The target is the transcriptional activator HlyU from Hyphomicrobiales: MASFLSNILSIFSGGGKSAEPSGTAAEPVEHGGCLIHATPIREGSQFRLAGRIEKDVNGEVLERTFVRADVFTSMDDAVEYTVKKAQQIIDQNGPSLFADGAKSRSA

The starting antibody Fv, numbered sequentially along each chain (H: heavy, L: light; target residues take no prefix): VH: QVQLVQSGAEVKKPGSSVKVSCKASGGSFIVSRLSWVRQAPGQGLEYLGWIYTWDGDTKYNEKFKGRVTITADKSTSTAYMELSSLRSEDTAVYYCARDIGESLAEEDGDYWGQGTMVTVSS VL: DVVMTQSPLSLPVTLGQPASISCRSSQSLLFFKNHYTLYWFQQRPGQSPRRLIYKVSNRDSGVPDRFSGSGSGTDFTLKISRVEAEDVGVYYCMQDLYIPITFGQGTKLEIK

Co-folded model of the target and the binder:
Amino acid sequence: MASFLSNILSIFSGGGKSAEPSGTAAEPVEHGGCLIHATPIREGSQFRLAGRIEKDVNGEVLERTFVRADVFTSMDDAVEYTVKKAQQIIDQNGPSLFADGAKSRSA
Amino acid sequence: QVQLVQSGAEVKKPGSSVKVSCKASGGSFIVSRLSWVRQAPGQGLEYLGWIYTWDGDTKYNEKFKGRVTITADKSTSTAYMELSSLRSEDTAVYYCARDIGESLAEEDGDYWGQGTMVTVSS
Amino acid sequence: DVVMTQSPLSLPVTLGQPASISCRSSQSLLFFKNHYTLYWFQQRPGQSPRRLIYKVSNRDSGVPDRFSGSGSGTDFTLKISRVEAEDVGVYYCMQDLYIPITFGQGTKLEIK
């Protein structure tokens, strides 16, 4: 539990102790004018729901990252659920997701 | 053990504002989705909004038409909910709560403050 | 908004007997595959709410196994296999798929 919270804090601070993404990245998914990159985090024998949402705003790519508590024993499941979570984040936030213009932040 | 301690009861006049605090102790404040939920006397639960405490990202119930503002102060591990343009129907107990649905640490369960009674009377 | 409708709203139960509470949503709560974003809360008299069940059927830590949840789509059920005196209170279902988060009206459980 402590290492889970520590890993989460590392990810949200934009810094680096997260486990490296394993293998070939999943194909990006388009949704609501955004590009979704599913990048689950390997934690031993499990994969944590994690990814990023990108949008091109006036020639600049803005980024919103997310990590959730959900874990899966299959990379394929982790990818599928990550894409669905990203779609939910896009739909729930609507225009406000990128309205602050921040280059990168968590969501 | 996580505790959420809210500020004390308030009596307000219509048209004024109230700001309720919620201080976290005994656990991590920084990595949470903290929600505000109210309960009018004898009534059910009603969601006001939430804040992700690590970056301040917020989402509000549109019912309140911008009357609600939720903020967090990481240095004091304290969240705030301000409700403006108070009406008599805003009389309720206001709760802060961590991880009531989607959560970064679901297996740790939910945590609720003790509630803050806000009475709006003319 | 997604409307959450609970039935019954008042539930008098004899100690030791089972209880069942229904919750129906105005829209499917399916997030993905069999993952539904439906939660159950208990509020004992004079206390803050407490989550009992997350994602339809998963008991929170410390929740007695006499509590169980089931359902899919728009129809969900909370069951208590044998009601105890400490179970008195109001029970709420909640959805967390659509904004705003919405709760059912509550079911008041009382011992007769």

All structures and binding changes here are a prediction model's plausible estimates, and none has been measured.

Step 1 makes H:D99N and L:F32I. H:D99 has no steady contact with the target, while L:F32 lies against the helical residues E80, Y81 and K84. Computed binding goes down, so the starting design remains the running best. The variant cannot be placed reliably on the target. A branched isoleucine may cover this helix less well than a flat ring, though the lost charge at H:99 could also matter.

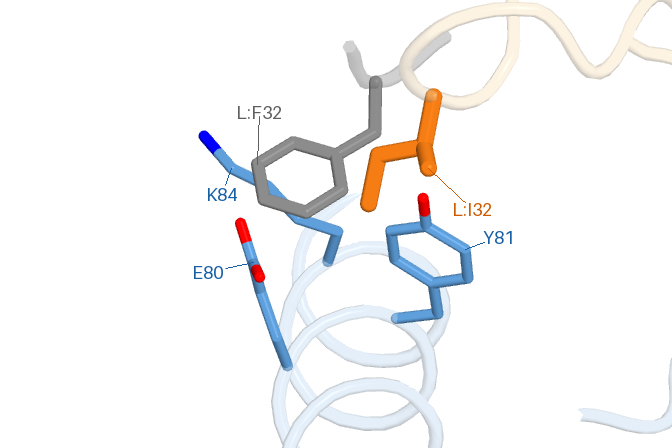
L:F32I beside E80, Y81 and K84, with the old side chain gray, the new one orange and target residues blue. Each close-up shows one of several predicted models, with close polar atoms joined by dashes; only those that persist from model to model count as bonds in the text.

Step 2 pairs H:L104I with H:D108R, both in CDR-H3. The leucine rests on R68, and the aspartate has no regular partner on the target. Predicted binding is about the same, and neither mutation is kept. H:I104 only grazes V67 and A69, and H:R108 finds no partner either, which may be why the charge reversal is tolerated.

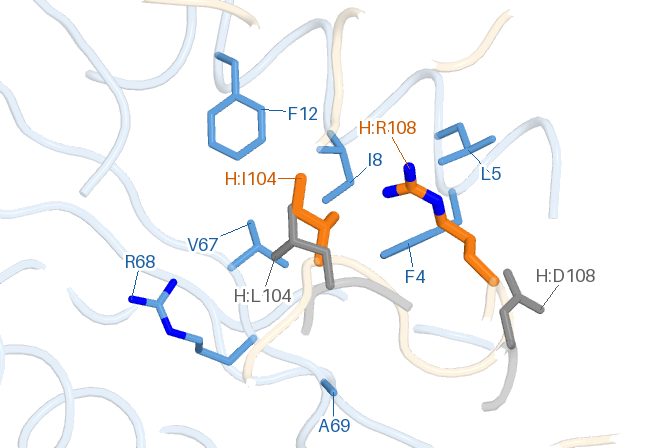
H:L104I and H:D108R, shown with target residues including V67, R68 and A69.

In step 3 the mutations are L:V56A and L:L97R. L:V56 makes no lasting target contact, whereas L:L97 hydrogen-bonds to Q92 through its backbone. The variant is predicted to bind more weakly and is dropped. Its placement is uncertain. Arginine could make the same backbone bond, so any harm from it may come from its length or charge disturbing CDR-L3.

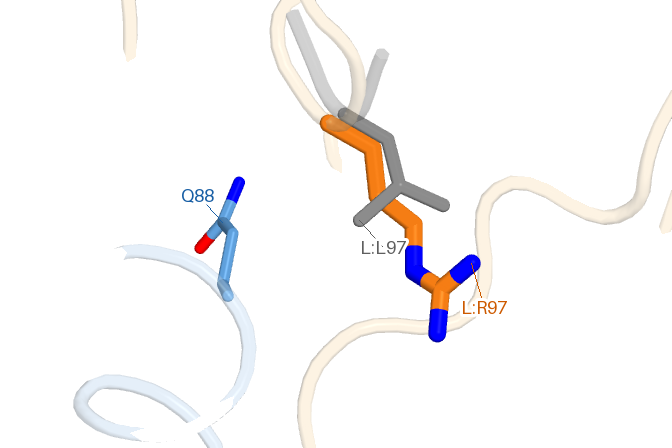
L:L97R near Q88, with the variant overlaid on the earlier design's pose.

Step 4 combines H:I30V, H:A105Q and L:K33N. H:I30 touches L9, H:A105 brushes F4 and A69, and L:K33 forms salt bridges with D77 and E80 while leaning on Y81. Computed binding falls, and the running best stands. No dependable complex emerges. Asparagine is short and neutral and cannot replace those salt bridges, a plausible cost that is not separable from the other two changes.

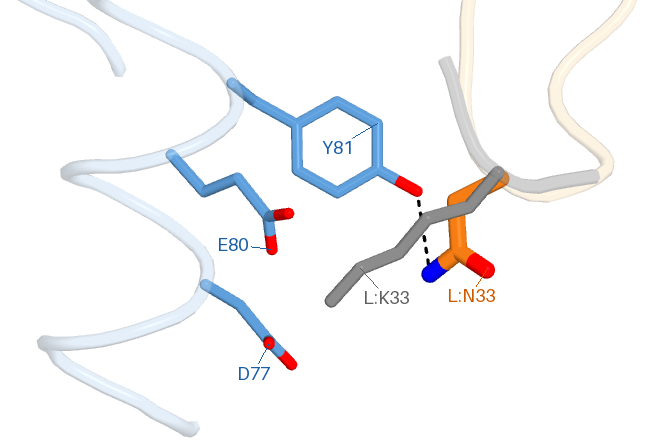
L:K33N with D77, E80 and Y81.

Step 5 tries H:I30Y, H:D55Y and L:F31D. H:I30 sits on L9, H:D55 hydrogen-bonds to S106, and L:F31 lies across Y81, K84, K85 and Q88. This design is predicted to bind far more weakly and is discarded. With no trustworthy structure, the reason is a guess: aspartate might suit the two lysines in charge, but it gives up a ring that covers their hydrocarbon stems. The new tyrosines may also crowd their surroundings.

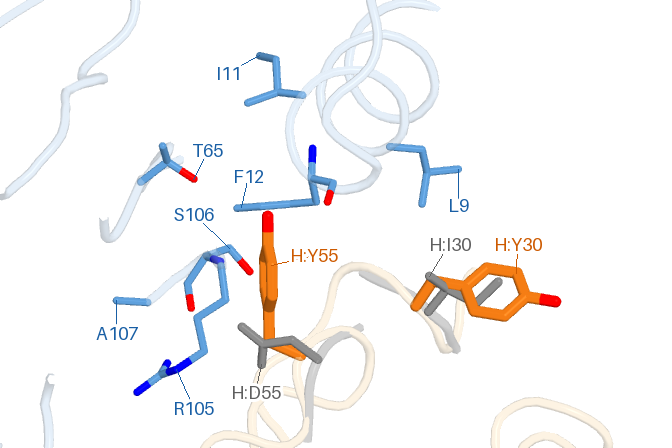
H:D55Y and H:I30Y overlaid on the earlier pose, near L9, F12, R105 and S106.

Step 6 introduces H:E107L, at a position without steady target contact, and L:F31W, at the ring spanning Y81, K84, K85 and Q88. Computed binding holds level, and the starting design stays. The tryptophan covers K84 and K85 as the binder shifts. H:Y52 now meets R68, H:W54 trades packing on S106 for V67, and H:D57 reaches A107, while H:L104 leaves R68 and L:K55 loses its salt bridge to D70. A larger aromatic seems acceptable at L:31, with gains and losses perhaps cancelling.

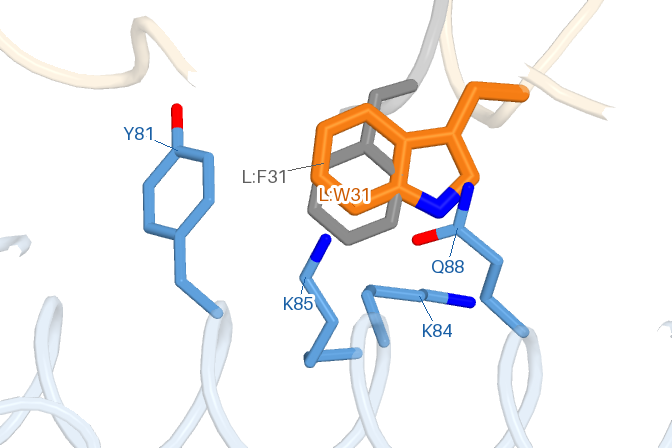
L:F31W among Y81, K84, K85 and Q88.

Step 7 changes the residue on L9 with H:I30S, and the same helix-facing ring with L:F31Y. The pair is predicted to bind more weakly and is not kept. The model settles on no clear arrangement. Serine offers L9 little nonpolar surface, and the tyrosine hydroxyl may be awkward to bury against the helix; either could account for the drop.

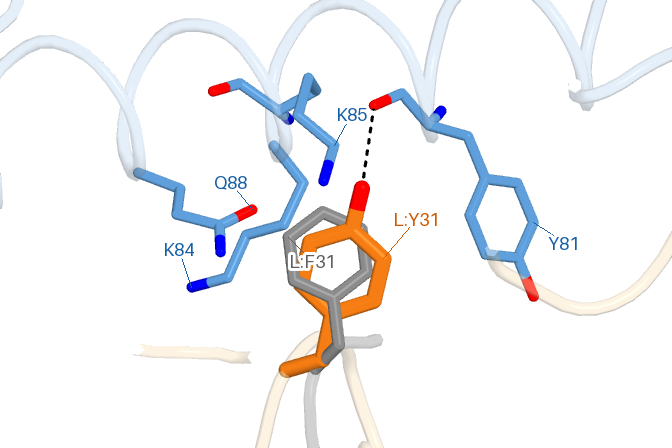
L:F31Y beside Y81, K84, K85 and Q88.

Step 8 makes H:Y52F, H:W54Y and H:E102D. H:Y52 skims R68, H:W54 contacts F12 and S106 and hydrogen-bonds to the latter, and H:E102 lies against R68 and K85 in salt bridges with both. Computed binding goes down, leaving the running best unchanged. The binding mode is unresolved. Aspartate keeps the charge but is one carbon shorter and may not reach both partners, although the two aromatic swaps could contribute.

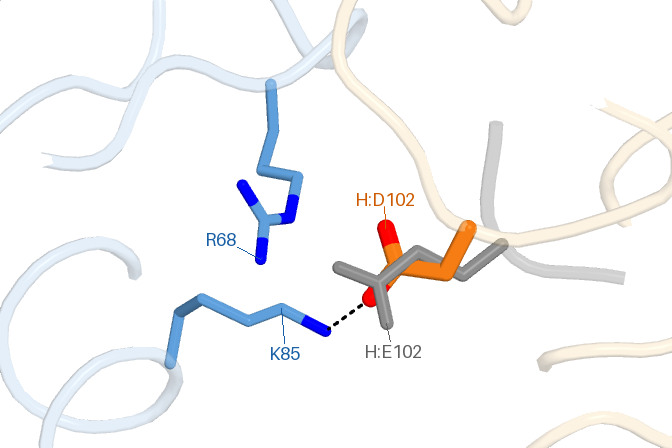
H:E102D with R68 and K85.

Step 9 brings together H:W54I, H:S103M and L:I99F. The tryptophan engages F12 and S106, the serine lightly touches A69, and the isoleucine rests on Q92. The variant is predicted to bind more tightly and becomes the running best. In a shifted pose, H:I54 nestles against I8, F12 and V67, while H:M103 only brushes D70 and K85, and L:F99 only brushes Q92. New packing joins H:V31 to R48, H:Y52 to R68 and H:D55 to S106. H:L104 comes off R68, and the L:K55 salt bridge to D70 breaks. Isoleucine's fit to a nonpolar patch is a plausible reason, but the credit belongs to the three mutations together.

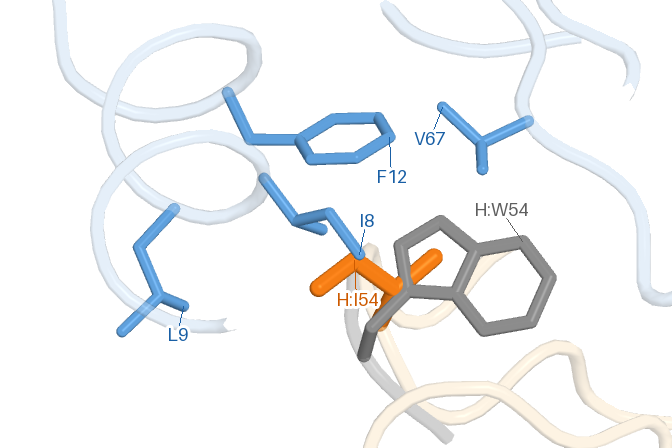
H:W54I near I8, L9, F12 and V67, with the old binder overlaid on the new pose.

Step 10 applies H:I54A, H:D57E and L:Y98F to that design. H:I54 contacts I8, F12 and V67, H:D57 sits against A107, and L:Y98 grazes Q92. Computed binding drops sharply, and all three are set aside. No reliable pose is found. Alanine is probably too small to fill the nonpolar patch, though the longer acid and the missing hydroxyl are not tested separately.

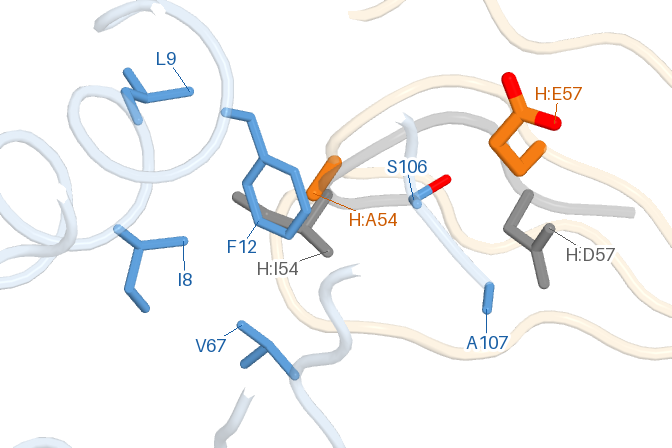
H:D57E and H:I54A overlaid on the earlier pose, with I8, F12, V67, S106 and A107.

Step 11 consists of H:D55L, H:L104M and L:F32E. H:D55 touches and hydrogen-bonds to S106. H:L104 now lies against D70, F72 and Y81, with a backbone hydrogen bond to D70, and L:F32 covers E80, Y81 and K84. Predicted binding is much weaker, so the step 9 design stays. The contacts cannot be read with confidence, but glutamate at L:32 would remove a ring and put negative charge beside E80. Leucine at H:55 also has no side-chain group for hydrogen bonding.

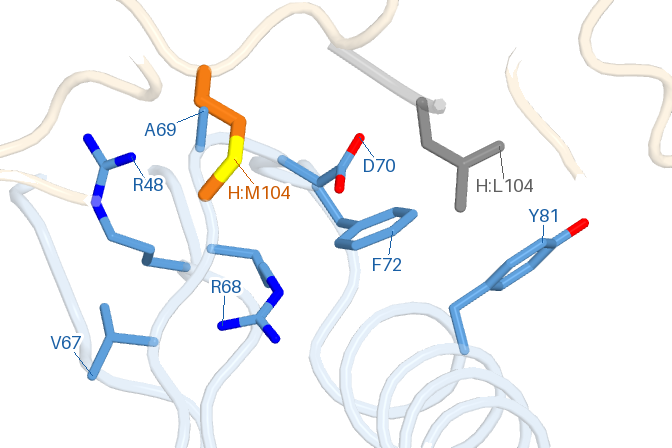
H:L104M overlaid on the earlier pose, near R68, D70, F72 and Y81.

Step 12 makes L:H35I and L:Y98G. The histidine both contacts and hydrogen-bonds to Y81, and the tyrosine has only a glancing contact with Q92. Computed binding goes up, and both mutations join the running best. L:I35 stays against Y81 without the hydrogen bond, and L:G98 still just reaches Q92. H:K59 now lies on Q92 and bonds to its backbone, the backbone of L:D96 bonds to Q88, and H:L104 loses F72. Nonpolar contact may be enough at L:35, while glycine may let CDR-L3 settle closer to the helix.

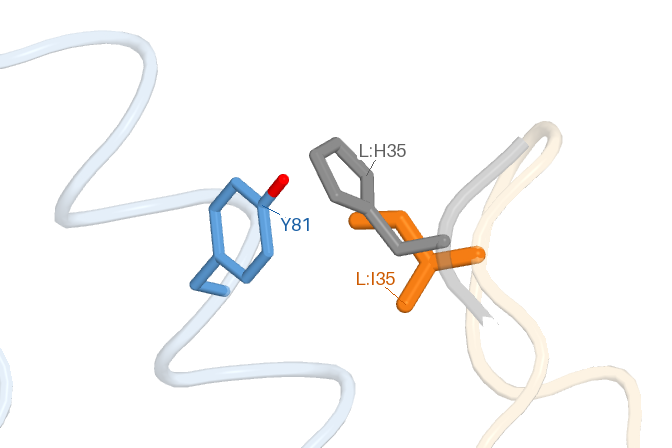
L:H35I next to Y81.

Step 13 tests H:G109R and L:V56A, where neither old residue consistently touches the target. The result is predicted to bind more tightly, and both are carried forward. Neither new residue makes a steady contact, though H:A105 gains one with F72. The contacts do not explain the gain directly; an effect on loop shape is possible. L:V56A also appears in step 3, which casts suspicion on L:L97R there, although the backgrounds differ.

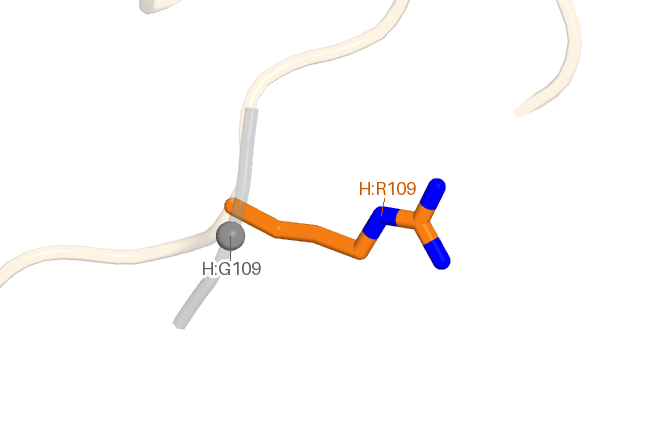
H:G109R, with no target residue close enough to draw.

Step 14 combines H:D55N, L:F32E and L:F99Q. In the running best, H:D55 rests on S106, L:F32 on E80, Y81 and K84, and L:F99 on Q92. Computed binding falls steeply, and the variant is dropped. It has no well-defined pose. As in step 11, an acid near E80 is a likely liability, but both steps also alter H:D55, and this one removes a second ring from the helix.

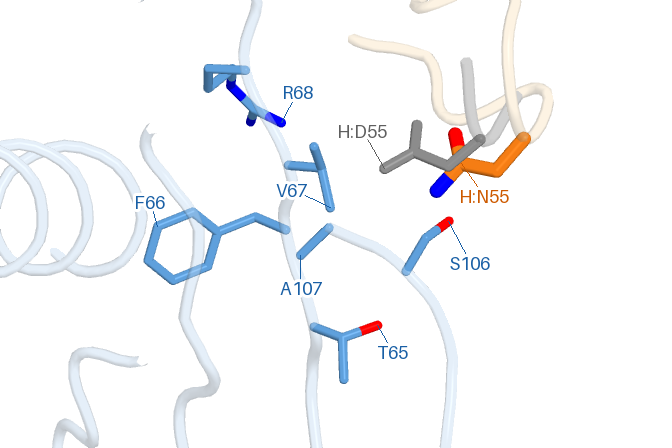
H:D55N overlaid on the earlier pose, with V67, R68, S106 and A107.

Step 15 makes H:S32Q, H:M103S and L:T37L. Of the old residues only H:M103 has steady contacts, now with A69 and D70, and its mutation restores the starting serine. This design is predicted to bind more tightly and takes over as the running best. H:S103 hydrogen-bonds to D70, L:L37 skims Q88, H:Q32 has no regular partner, and H:I54 loses V67. In this pose a small hydroxyl probably suits the D70 carboxylate better than methionine does, though the other two mutations may share the gain.

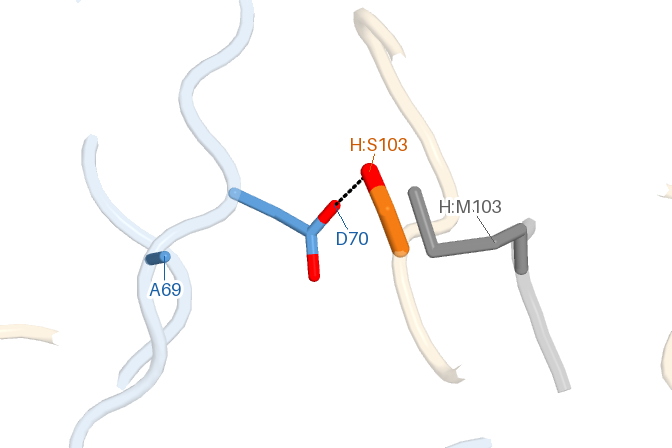
H:M103S beside A69 and D70.

Step 16 tries H:W50H, H:Y52N and L:F32M. H:W50 brushes Q92, H:Y52 lies against R68 and hydrogen-bonds to it, and L:F32 covers E80, Y81 and K84. Computed binding goes down a long way, and nothing is kept. The pose moves: H:H50 has no steady contact, and H:N52 bonds to S106 while H:Q32 takes over R68. H:D57 slides from A107 to R105, and the hydrogen bonds from H:K59 to N93 and from H:S103 to D70 disappear. Since L:M32 keeps the same neighbors, the loss of the large heavy-chain rings seems the likelier cause.

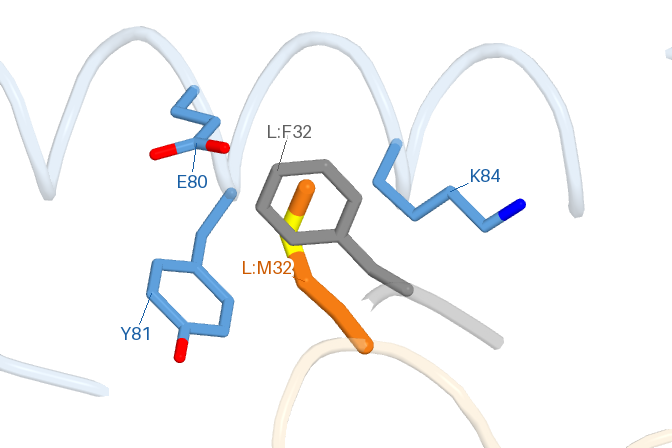
L:F32M against E80, Y81 and K84.

Step 17 introduces L:F31Y, L:G98Y and L:F99T. L:F31 lies on K84, K85 and Q88, while L:G98 grazes Q92 and L:F99 rests against it. The variant is predicted to bind far more weakly and is discarded. Its position on the target is uncertain. It repeats the tyrosine of step 7, restores bulk removed in step 12 and takes a ring away from Q92, any of which could hurt.

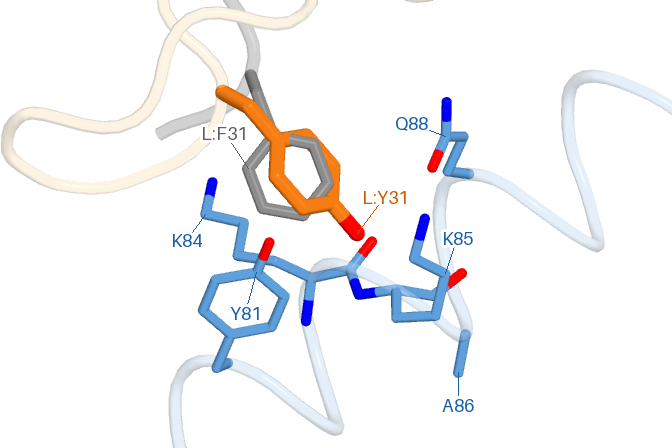
L:F31Y with Y81, K84, K85, A86 and Q88.

The overall best is the step 15 design, which has a confidently modelled interface and is predicted to bind far more tightly than the start. It carries H:S32Q, H:W54I, H:G109R, L:H35I, L:T37L, L:V56A, L:Y98G and L:I99F.

Its sequence: VH: QVQLVQSGAEVKKPGSSVKVSCKASGGSFIVQRLSWVRQAPGQGLEYLGWIYTIDGDTKYNEKFKGRVTITADKSTSTAYMELSSLRSEDTAVYYCARDIGESLAEEDRDYWGQGTMVTVSS VL: DVVMTQSPLSLPVTLGQPASISCRSSQSLLFFKNIYLLYWFQQRPGQSPRRLIYKASNRDSGVPDRFSGSGSGTDFTLKISRVEAEDVGVYYCMQDLGFPITFGQGTKLEIK

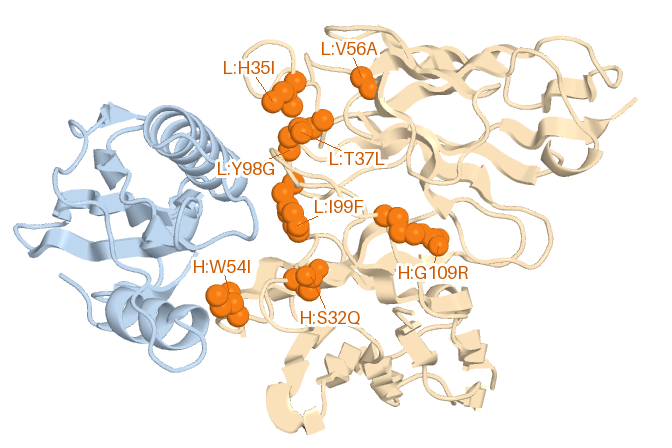
The whole final complex, with the target pale blue, the binder pale orange and side chains that differ from the start as orange spheres.

The predictions favor a binder that covers the target helix from E80 to N93 with nonpolar side chains and anchors them with polar contacts. That means phenylalanine at L:31 and L:32, with tryptophan tolerated at L:31, isoleucine at L:35 against Y81, and phenylalanine at L:99 against Q92. L:K33 supplies a positive charge for E80, and H:K59 reaches Q92 and N93. Glycine at L:98 accompanies backbone hydrogen bonds from L:D96 to Q88 and from L:L97 to Q88 and Q92.

Across the rest of the site, they favor a sizeable aliphatic residue at H:54 for I8 and F12, tyrosine at H:52 for R68, and a glutamate at H:102 that bridges R68 and K85. D70 takes hydrogen bonds from serine at H:103 and the backbones of H:L104 and H:A105, while H:D55 and H:D57 rest on S106 and A107.

The changes to avoid are less certain, because each comes with other mutations. Computed binding is lower in designs with acid at L:31 or L:32, tyrosine at L:31, asparagine at L:33, arginine at L:97 or a polar residue at L:99. The same holds for small residues at H:52 or H:54, a shorter acid at H:102, and every replacement tried for H:I30 or H:D55.